# Reading a minibinder's interface with a streptococcal muramidase

The binder covers a mixed surface on a putative N-acetyl-muramidase from Streptococcus hyointestinalis: a helix rich in polar side chains, a loop leading into a short helix of leucines and arginines, and a neighbouring strand.

Target sequence: MFVFVTPLVVHREGLSAQEKAETSQTKTAFIKSIAPASQELAKAYGIKPSIIIAQASLESDFGRTLLARRYDNLFNSKALTGEAFIKLRDSNGQLVSYARYKSYQESISAYLAQLKAGQVGNSNSYKLFVANKNVNTLADVLQSSGFSTSKTYAKELKSIIKTYQLTDYDK

The starting binder, a helical protein of 74 residues: MSPEDRFLALVMARYERRGGPALSVEQVVSIIVETYDEVYADELEDLDEAADNRRFKRAVRKAYRAVRAARRAA

Backbone model:
């Protein structure tokens, strides 16, 4: 009976459809797991939680990267002198000392502190996060100001914010 | 026994021991991720991040499909 179910496309789409559903569930679970810490900590810094959740999701592939899984590092933060670290090769093959954290909350706290201290992006980056209350505008401003060298940075952040309705966490 | 065979066997053993079909998707994924990091622990120091991310994605997909097959058979 199943001999003529669209032989290649239906099998791949069916498996792809199930993988998409599975991926959506695990990504939503990751967002929910970091939302309380993101809301509490970003609010204390005058930053919209949604952009912090979006950045964490983008940089850690929703908690699936090695750095996130084993070292609780959501933002690919480099280790400061004297901090616990792990050395891994980056995408360019260079050996980098990444920070090791005890929790996702610790990673978010460290990222916000480094941002305010001018240690992430440039000395004006923190002001951009505070001043831009529309997170989609903020994503564009971060890319145009050189916060990331990725040519798709703003597009990827906005896609995550929209797909997972992250502005609901700003309320 | 290859690392892949050990990985799959350990995932299935943990799946059954911890509740089998009663486990949520999040609990199943947690078992898979925990097991991956244990089985491949000795190889993490020699991997670049991108190579591990690719191997991890393949391993998770394969293990999750095995769990789904076991769930249907139960």
């Amino acid at each position: 009976m199943f001999v003529f179910v669209t032989p290649l496309v239906v099998h791949r789409e069916g498996l792809s459809a199930q993988e998409k559903a599975e991926t959506s569930q695990t990504k939503t679970a990751f967002i929910k797991s970091i939302a309380p810490a993101s809301q509490e900590l970003a609010k204390a810094y005058g930053i919209k939680p949604s952009i912090i959740i979006a950045q964490a999701s983008l940089e850690s592939d929703f908690g699936r990267t090695l750095l996130a899984r084993r070292y609780d590092n959501l933002f690919n933060s480099k280790a400061l002198t004297g901090e616990a670290f792990i050395k891994l090769r980056d995408s360019n093959g260079q050996l980098v000392s990444y920070a090791r954290y005890k929790s996702y909350q610790e990673s978010i706290s460290a990222y916000l502190a480094q941002l305010k201290a001018g240690q992430v992006g440039n000395s004006n980056s923190y002001k951009l996060f505070v001043a831009n209350k529309n997170v989609n505008t903020l994503a564009d401003v971060l890319q145009s100001s050189g916060f990331s060298t990725s040519k798709t940075y703003a597009k990827e952040l906005k896609s995550i914010i929209k797909t997972y309705q992250l502005t609901d966490y700003d309320k | 026994m290859s690392p892949e065979d050990r990985f799959l066997a350990l995932v299935m053993a943990r799946y059954e021991r911890r509740g089998g079909p009663a486990l949520s998707v999040e609990q199943v994924v947690s078992i898979i991720v925990e097991t991956y990091d244990e089985v491949y622990a000795d190889e993490l120091e020699d991997l670049d991040e991108a190579a591990d991310n690719r191997r991890f994605k393949r391993a998770v997909r394969k293990a999750y499909r095995a769990v789904r097959a076991a769930r249907r058979a139960a």

All structures and binding outcomes here are computer predictions, and none has been measured. Each design makes one swap in the working design, the best binder so far, and is compared with it.

## Arginine 68 to lysine

Arg68, in the binder's third helix, hydrogen-bonds to target Gln18. Does a swap to lysine help, hurt or make no difference?

It is predicted to be neutral, and the starting binder stays. Lys68 forms a salt bridge with target Glu22, while binder Tyr64 leaves that residue and binder Leu47 gains a backbone hydrogen bond with target Arg89. The gains and losses may cancel.

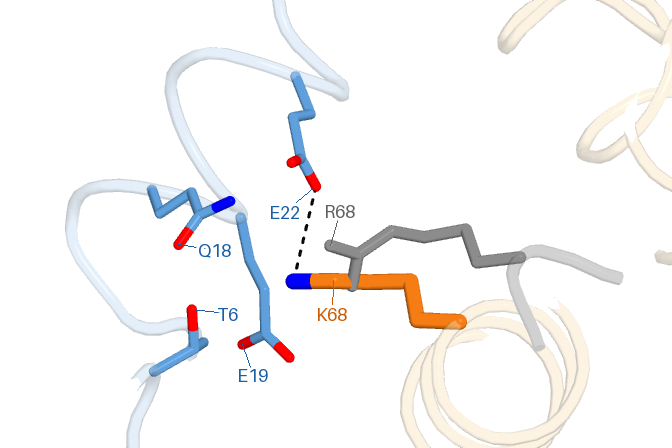
Arginine 68 to lysine, with the old side chain gray, the new one orange, and target Gln18, Glu19 and Glu22 blue. In every panel, a dashed line is a polar contact in that particular model; the text counts only contacts that most of the models share.

## Aspartate 37 to isoleucine

Asp37, in the binder's second helix, forms a salt bridge with target Arg69. Is the isoleucine design predicted to be the better binder?

No, it is predicted to be worse, so Asp37 stays. The complex cannot be modelled reliably, but a hydrocarbon side chain has no way to pair with arginine's charge, which plausibly explains the loss.

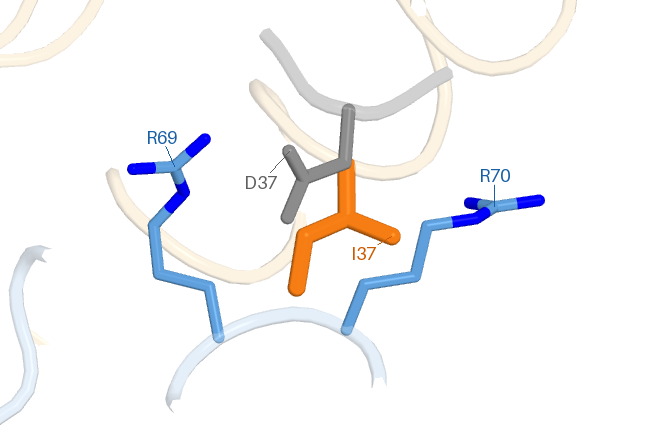
Aspartate 37 to isoleucine, beside target Arg69 and Arg70.

## Arginine 68 to serine

Suppose binder Arg68, which reaches target Gln18, is shortened to serine. What happens to binding?

Probably little changes, by this prediction, and the swap is not kept. Ser68 only grazes target Glu22. The binder shifts: its Asp48 leaves target Arg89, while its Leu47 meets target Leu66 and bonds to Arg89's backbone. With both lysine and serine tolerated, the Gln18 bond seems dispensable.

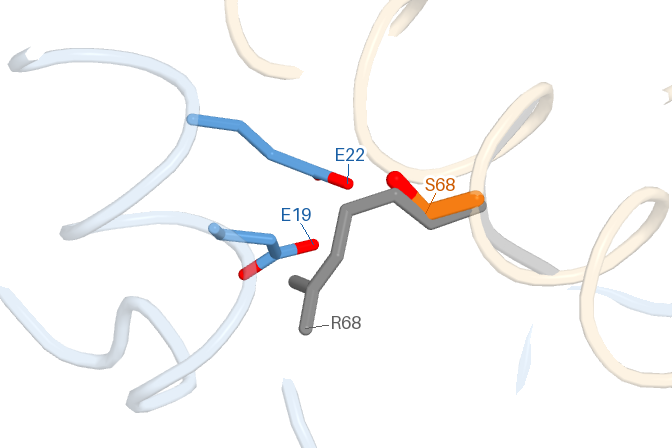
Arginine 68 to serine near target Glu19 and Glu22, with the old binder overlaid on the new pose.

## Aspartate 52 to tryptophan

Asp52, in the binder's third helix, rests against target Leu66 and forms a salt bridge with target Arg69. Is tryptophan here helpful, harmful or neutral?

The prediction is harmful, and Asp52 remains. No trustworthy arrangement emerges for this design. Tryptophan removes a negative charge beside Arg69, and its large ring may also crowd the interface.

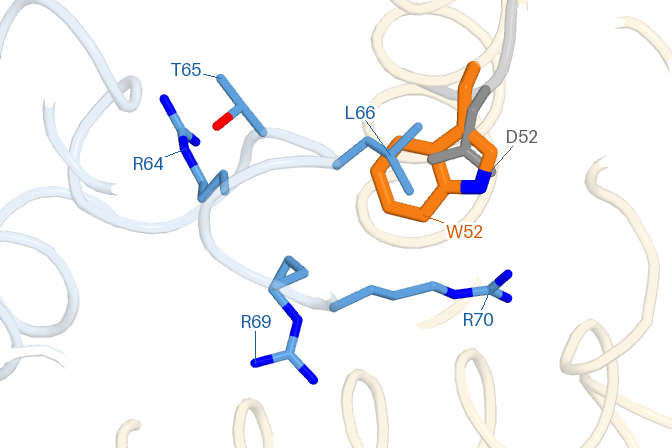
Aspartate 52 to tryptophan, with target Leu66, Arg69 and their neighbours.

## Glutamate 49 to leucine

Glu49, at the start of the binder's third helix, touches target Leu67 and shares a backbone hydrogen bond with target Arg89. Does leucine make a better predicted binder?

No, the two are predicted to be comparable, and the working design stands. Leu49 keeps the backbone bond and contacts target Leu66, Leu67 and Tyr98. A nonpolar side chain looks suited to this patch, yet the added contacts bring no clear benefit.

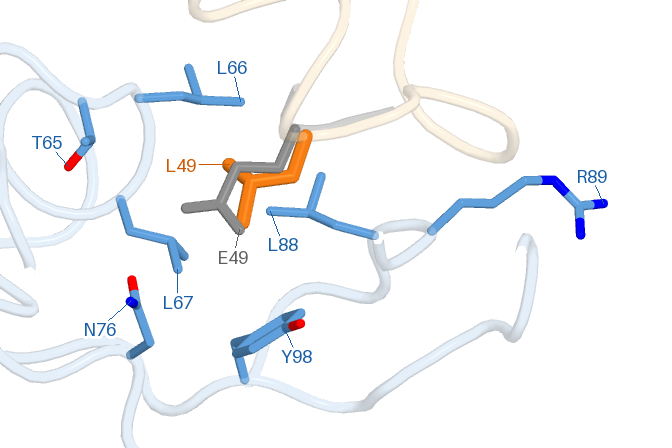
Glutamate 49 to leucine, among target Leu66, Leu67, Arg89 and Tyr98.

## Aspartate 46 to glycine

Asp46, in the loop between the binder's second and third helices, has no lasting contact with the target. What happens to binding if it becomes glycine?

Binding is predicted to improve, and this becomes the working design. The binder shifts, with its Gly46 and Leu47 bonding backbone to backbone with target Lys87 and Arg89, respectively. Binder Asp48 loses its contact with Arg89, and binder Asp52 leaves target Leu66. Glycine allows backbone angles that other residues resist, which probably lets the loop lie along the target's strand.

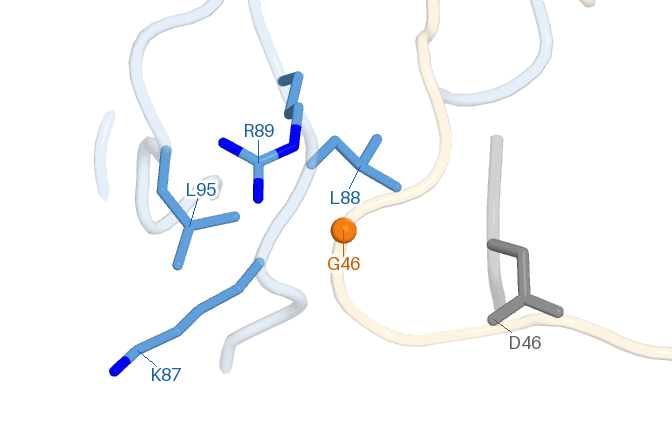
Aspartate 46 to glycine near target Lys87, Leu88 and Arg89, with the old binder overlaid on the new pose.

## Glutamate 26 to tryptophan

Glu26, in the binder's second helix, just brushes target Gln25, Thr26 and Ala29. Does tryptophan help, hurt or leave binding alone?

It hurts badly in the prediction, so Glu26 stays. The binder's placement becomes uncertain, and glutamate's light contacts do not explain so large a loss. There may be too little room for the ring, or the charge may matter.

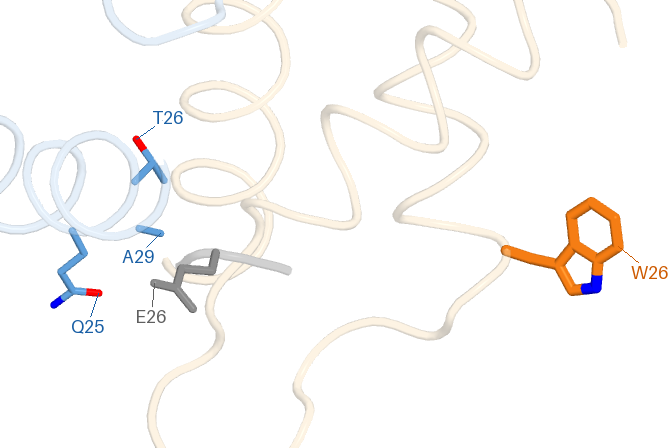
Glutamate 26 to tryptophan near target Gln25, Thr26 and Ala29, with the variant overlaid on the earlier pose.

## Glutamate 49 to proline

Binder Glu49 now lies against target Leu67 and Leu88, still bonded to the backbone of target Arg89. Is proline expected to bind better?

No, predicted binding is about the same, and the swap is set aside. Pro49 retains only Leu88 and, lacking an amide hydrogen, cannot donate a backbone bond. Binder Asp37 also loses a hydrogen bond to target Arg70, but binder Gly46 gains one to Arg89, which may compensate.

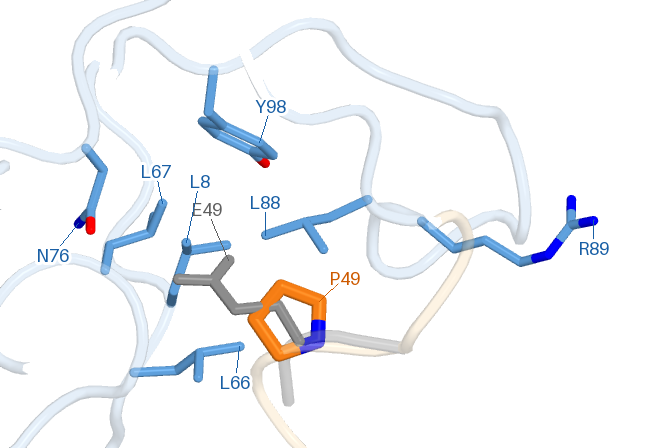
Glutamate 49 to proline, with target Leu67, Leu88 and Arg89.

## Leucine 47 to phenylalanine

In the binder's loop, Leu47 pairs its backbone with that of target Arg89. Suppose it becomes phenylalanine: how does binding respond?

It is expected to weaken, so Leu47 is retained. Phe47 keeps the backbone bond, and binder Glu49 and Asp52 even gain contact with target Leu66. These contacts leave the loss unexplained; perhaps the ring fits the loop less comfortably.

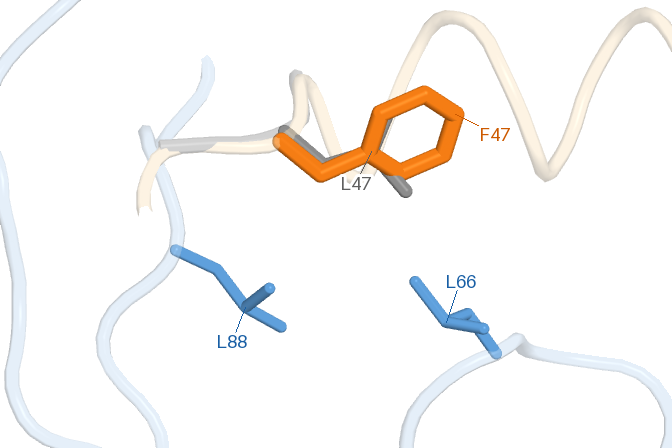
Leucine 47 to phenylalanine, beside target Leu66 and Leu88.

## Asparagine 53 to methionine

Asn53, in the binder's third helix, sits against target Thr65 and hydrogen-bonds to the backbone of target Leu66. Is methionine a help, a hindrance or neither?

It is a predicted hindrance, and Asn53 stays. The modelled complex is too uncertain to show new contacts. Methionine's side chain cannot replace the amide's hydrogen bond, so a target backbone group is probably left without its partner.

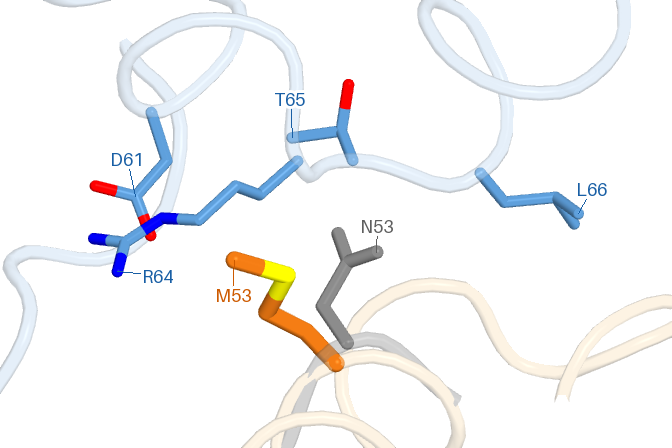
Asparagine 53 to methionine, with target Asp61, Arg64, Thr65 and Leu66.

## Leucine 44 to phenylalanine

Leu44, in the binder's loop, now makes only glancing contact with target Lys87 and Leu88. Is the phenylalanine design predicted to be stronger?

No, it is predicted to be comparable and is not carried forward. The binder shifts, setting Phe44 against target Leu66 and Arg70, while binder Arg65 loses a hydrogen bond to the backbone of target Gly14. The local gain may be offset by that loss.

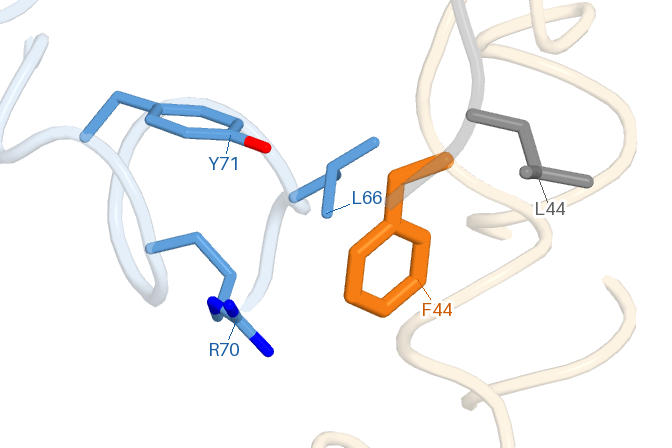
Leucine 44 to phenylalanine, near target Leu66, Arg70 and Tyr71.

## Glycine 46 to tyrosine

Binder Gly46 shares a backbone hydrogen bond with target Lys87. If tyrosine takes its place in the loop, what becomes of binding?

It weakens in the prediction, and glycine stays. Tyr46 loses the bond and finds no stable partner on the target. Since aspartate also lacks this bond, the position probably depends on glycine's backbone freedom or small size.

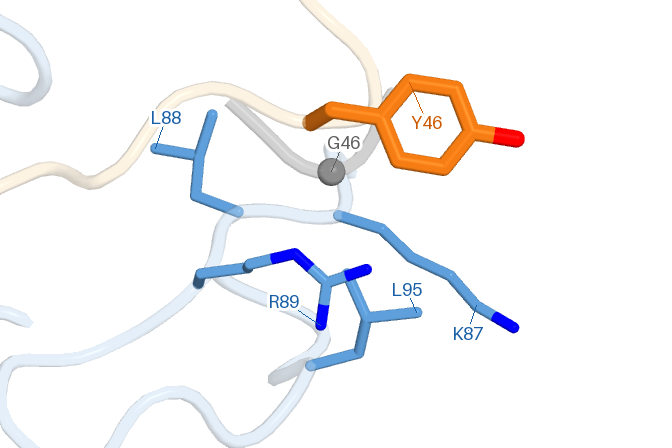
Glycine 46 to tyrosine, with target Lys87, Leu88, Arg89 and Leu95.

## Glutamate 49 to isoleucine

Binder Glu49 holds a charged side chain against target Leu67 and Leu88, with its backbone bonded to target Arg89. Does isoleucine help, hurt or change nothing?

It is predicted to help, and Ile49 joins Gly46 in the working design. It keeps those contacts and also nestles against target Arg89 and Tyr98. Binder Leu47 and Asp52 gain contact with target Leu66, and binder Arg61 with target Glu13. Leucine gives no such improvement, so isoleucine's shape, branched next to the backbone, likely matters beyond its nonpolar character.

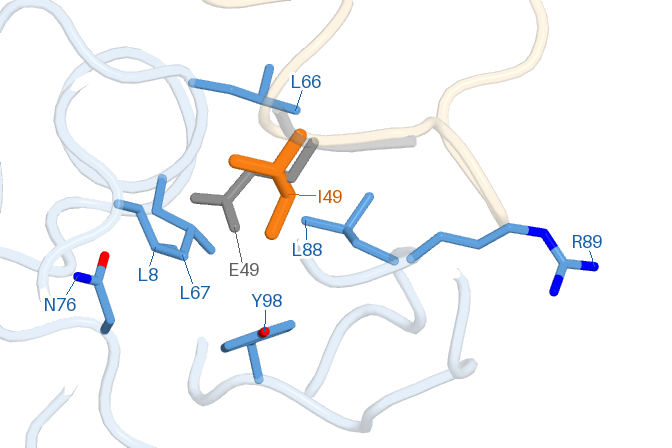
Glutamate 49 to isoleucine, among target Leu67, Leu88, Arg89 and Tyr98.

## Glutamate 45 to glutamine

Glu45, in the binder's loop, leans on target Lys87. Suppose glutamine replaces it: what happens to binding?

Predicted binding weakens, so Glu45 remains. Gln45 lies against target Ile86 instead, and binder Arg61 loses touch with target Glu13. The two side chains are similar in size, suggesting that attraction to the positive Lys87 counts even without a salt bridge.

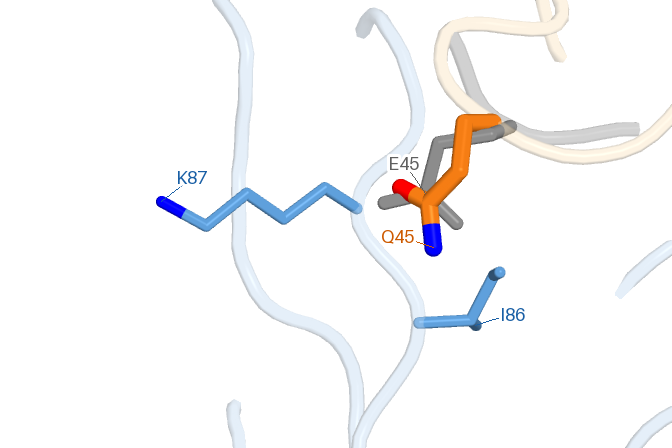
Glutamate 45 to glutamine, beside target Ile86 and Lys87.

## Isoleucine 49 to phenylalanine

Binder Ile49 fits against target Leu67, Leu88, Arg89 and Tyr98. Is phenylalanine predicted to make the better binder?

No, it is predicted to be worse, and Ile49 stays. Phe49 keeps Leu67, Leu88 and the backbone bond, but trades packing against Arg89 and Tyr98 for target Thr65, Leu66 and Asn76. Binder Tyr36 loses target Arg69, while binder Asp37 and Leu44 lose contacts with target Arg70. The larger ring may wedge that neighbouring region apart.

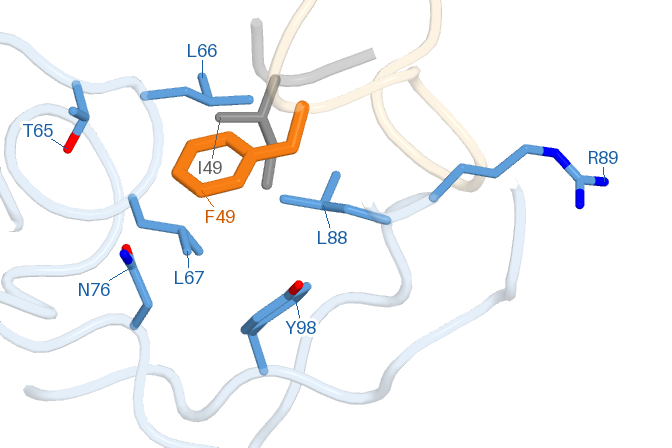
Isoleucine 49 to phenylalanine, with target Thr65, Leu66, Leu67, Asn76 and Leu88.

## Valine 29 to phenylalanine

Val29, in the binder's second helix, touches target Thr26. Is a swap to phenylalanine helpful, harmful or neutral?

It is predicted to help greatly, and Phe29 enters the working design. The ring keeps Thr26 and also reaches target Arg64. Binder Arg61 trades target Glu13 for a salt bridge with target Glu19, and binder Tyr64 loses a hydrogen bond to target Glu22. Phenylalanine probably fills space that valine cannot, offering a flat face to the long arginine side chain.

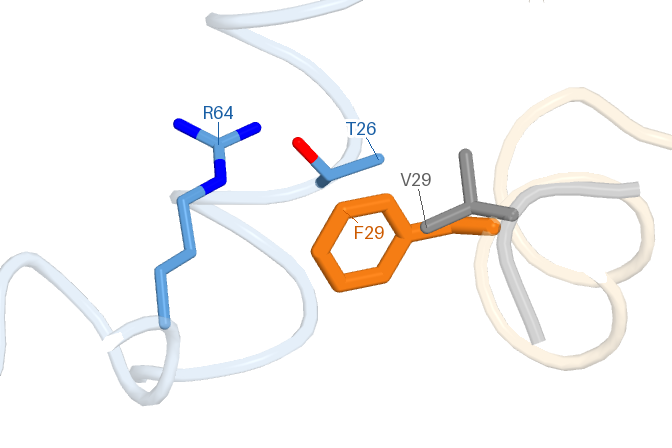
Valine 29 to phenylalanine, with target Thr26 and Arg64.

## Tyrosine 64 to arginine

Tyr64, in the binder's third helix, rests on target Glu22. Is the arginine design expected to bind better?

No, predicted binding is comparable, so tyrosine stays. The new arginine keeps that contact, adds a salt bridge with Glu22 and hydrogen-bonds to target Thr23 and Thr26, while binder Tyr40 loses a hydrogen bond to target Arg70. The new polar bonds may do little more than repay the cost of displacing water.

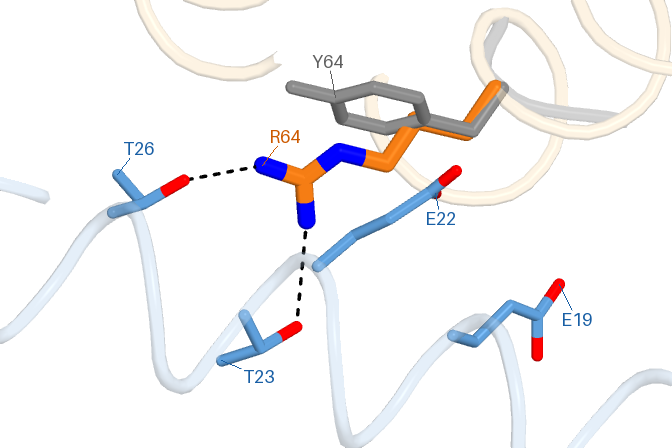
Tyrosine 64 to arginine, near target Glu19, Glu22, Thr23 and Thr26.

## What this target asks of a binder

The best design combines aspartate 46 to glycine, glutamate 49 to isoleucine and valine 29 to phenylalanine. Its interface is modelled with confidence, and it is predicted to bind far better than the start.

Its sequence: MSPEDRFLALVMARYERRGGPALSVEQVFSIIVETYDEVYADELEGLDIAADNRRFKRAVRKAYRAVRAARRAA

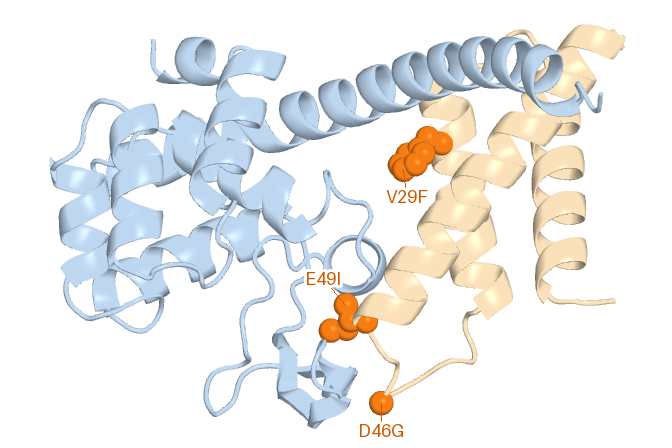
The whole final complex, with the target pale blue, the binder pale orange and side chains that differ from the start as orange spheres.

The predictions favor an aromatic ring at binder position 29, against target Thr26 and Arg64; glycine at 46, where the loop pairs with the target's strand; and isoleucine at 49, on the patch formed by target Leu67, Leu88 and Tyr98. They also favor keeping the binder's Asp37 and Asp52 beside target Arg69, its Asn53 bonded to the target backbone, and its Glu45 negatively charged. Binder positions 44, 64 and 68 tolerate the swaps tried without clear gain.

The predictions argue against trading those polar anchors for nonpolar side chains, and against large rings at binder positions 26, 46, 47, 49 and 52. Extra contacts alone are a poor guide: predicted binding improves where a residue's shape appears to suit its site and the surrounding anchors stay in place.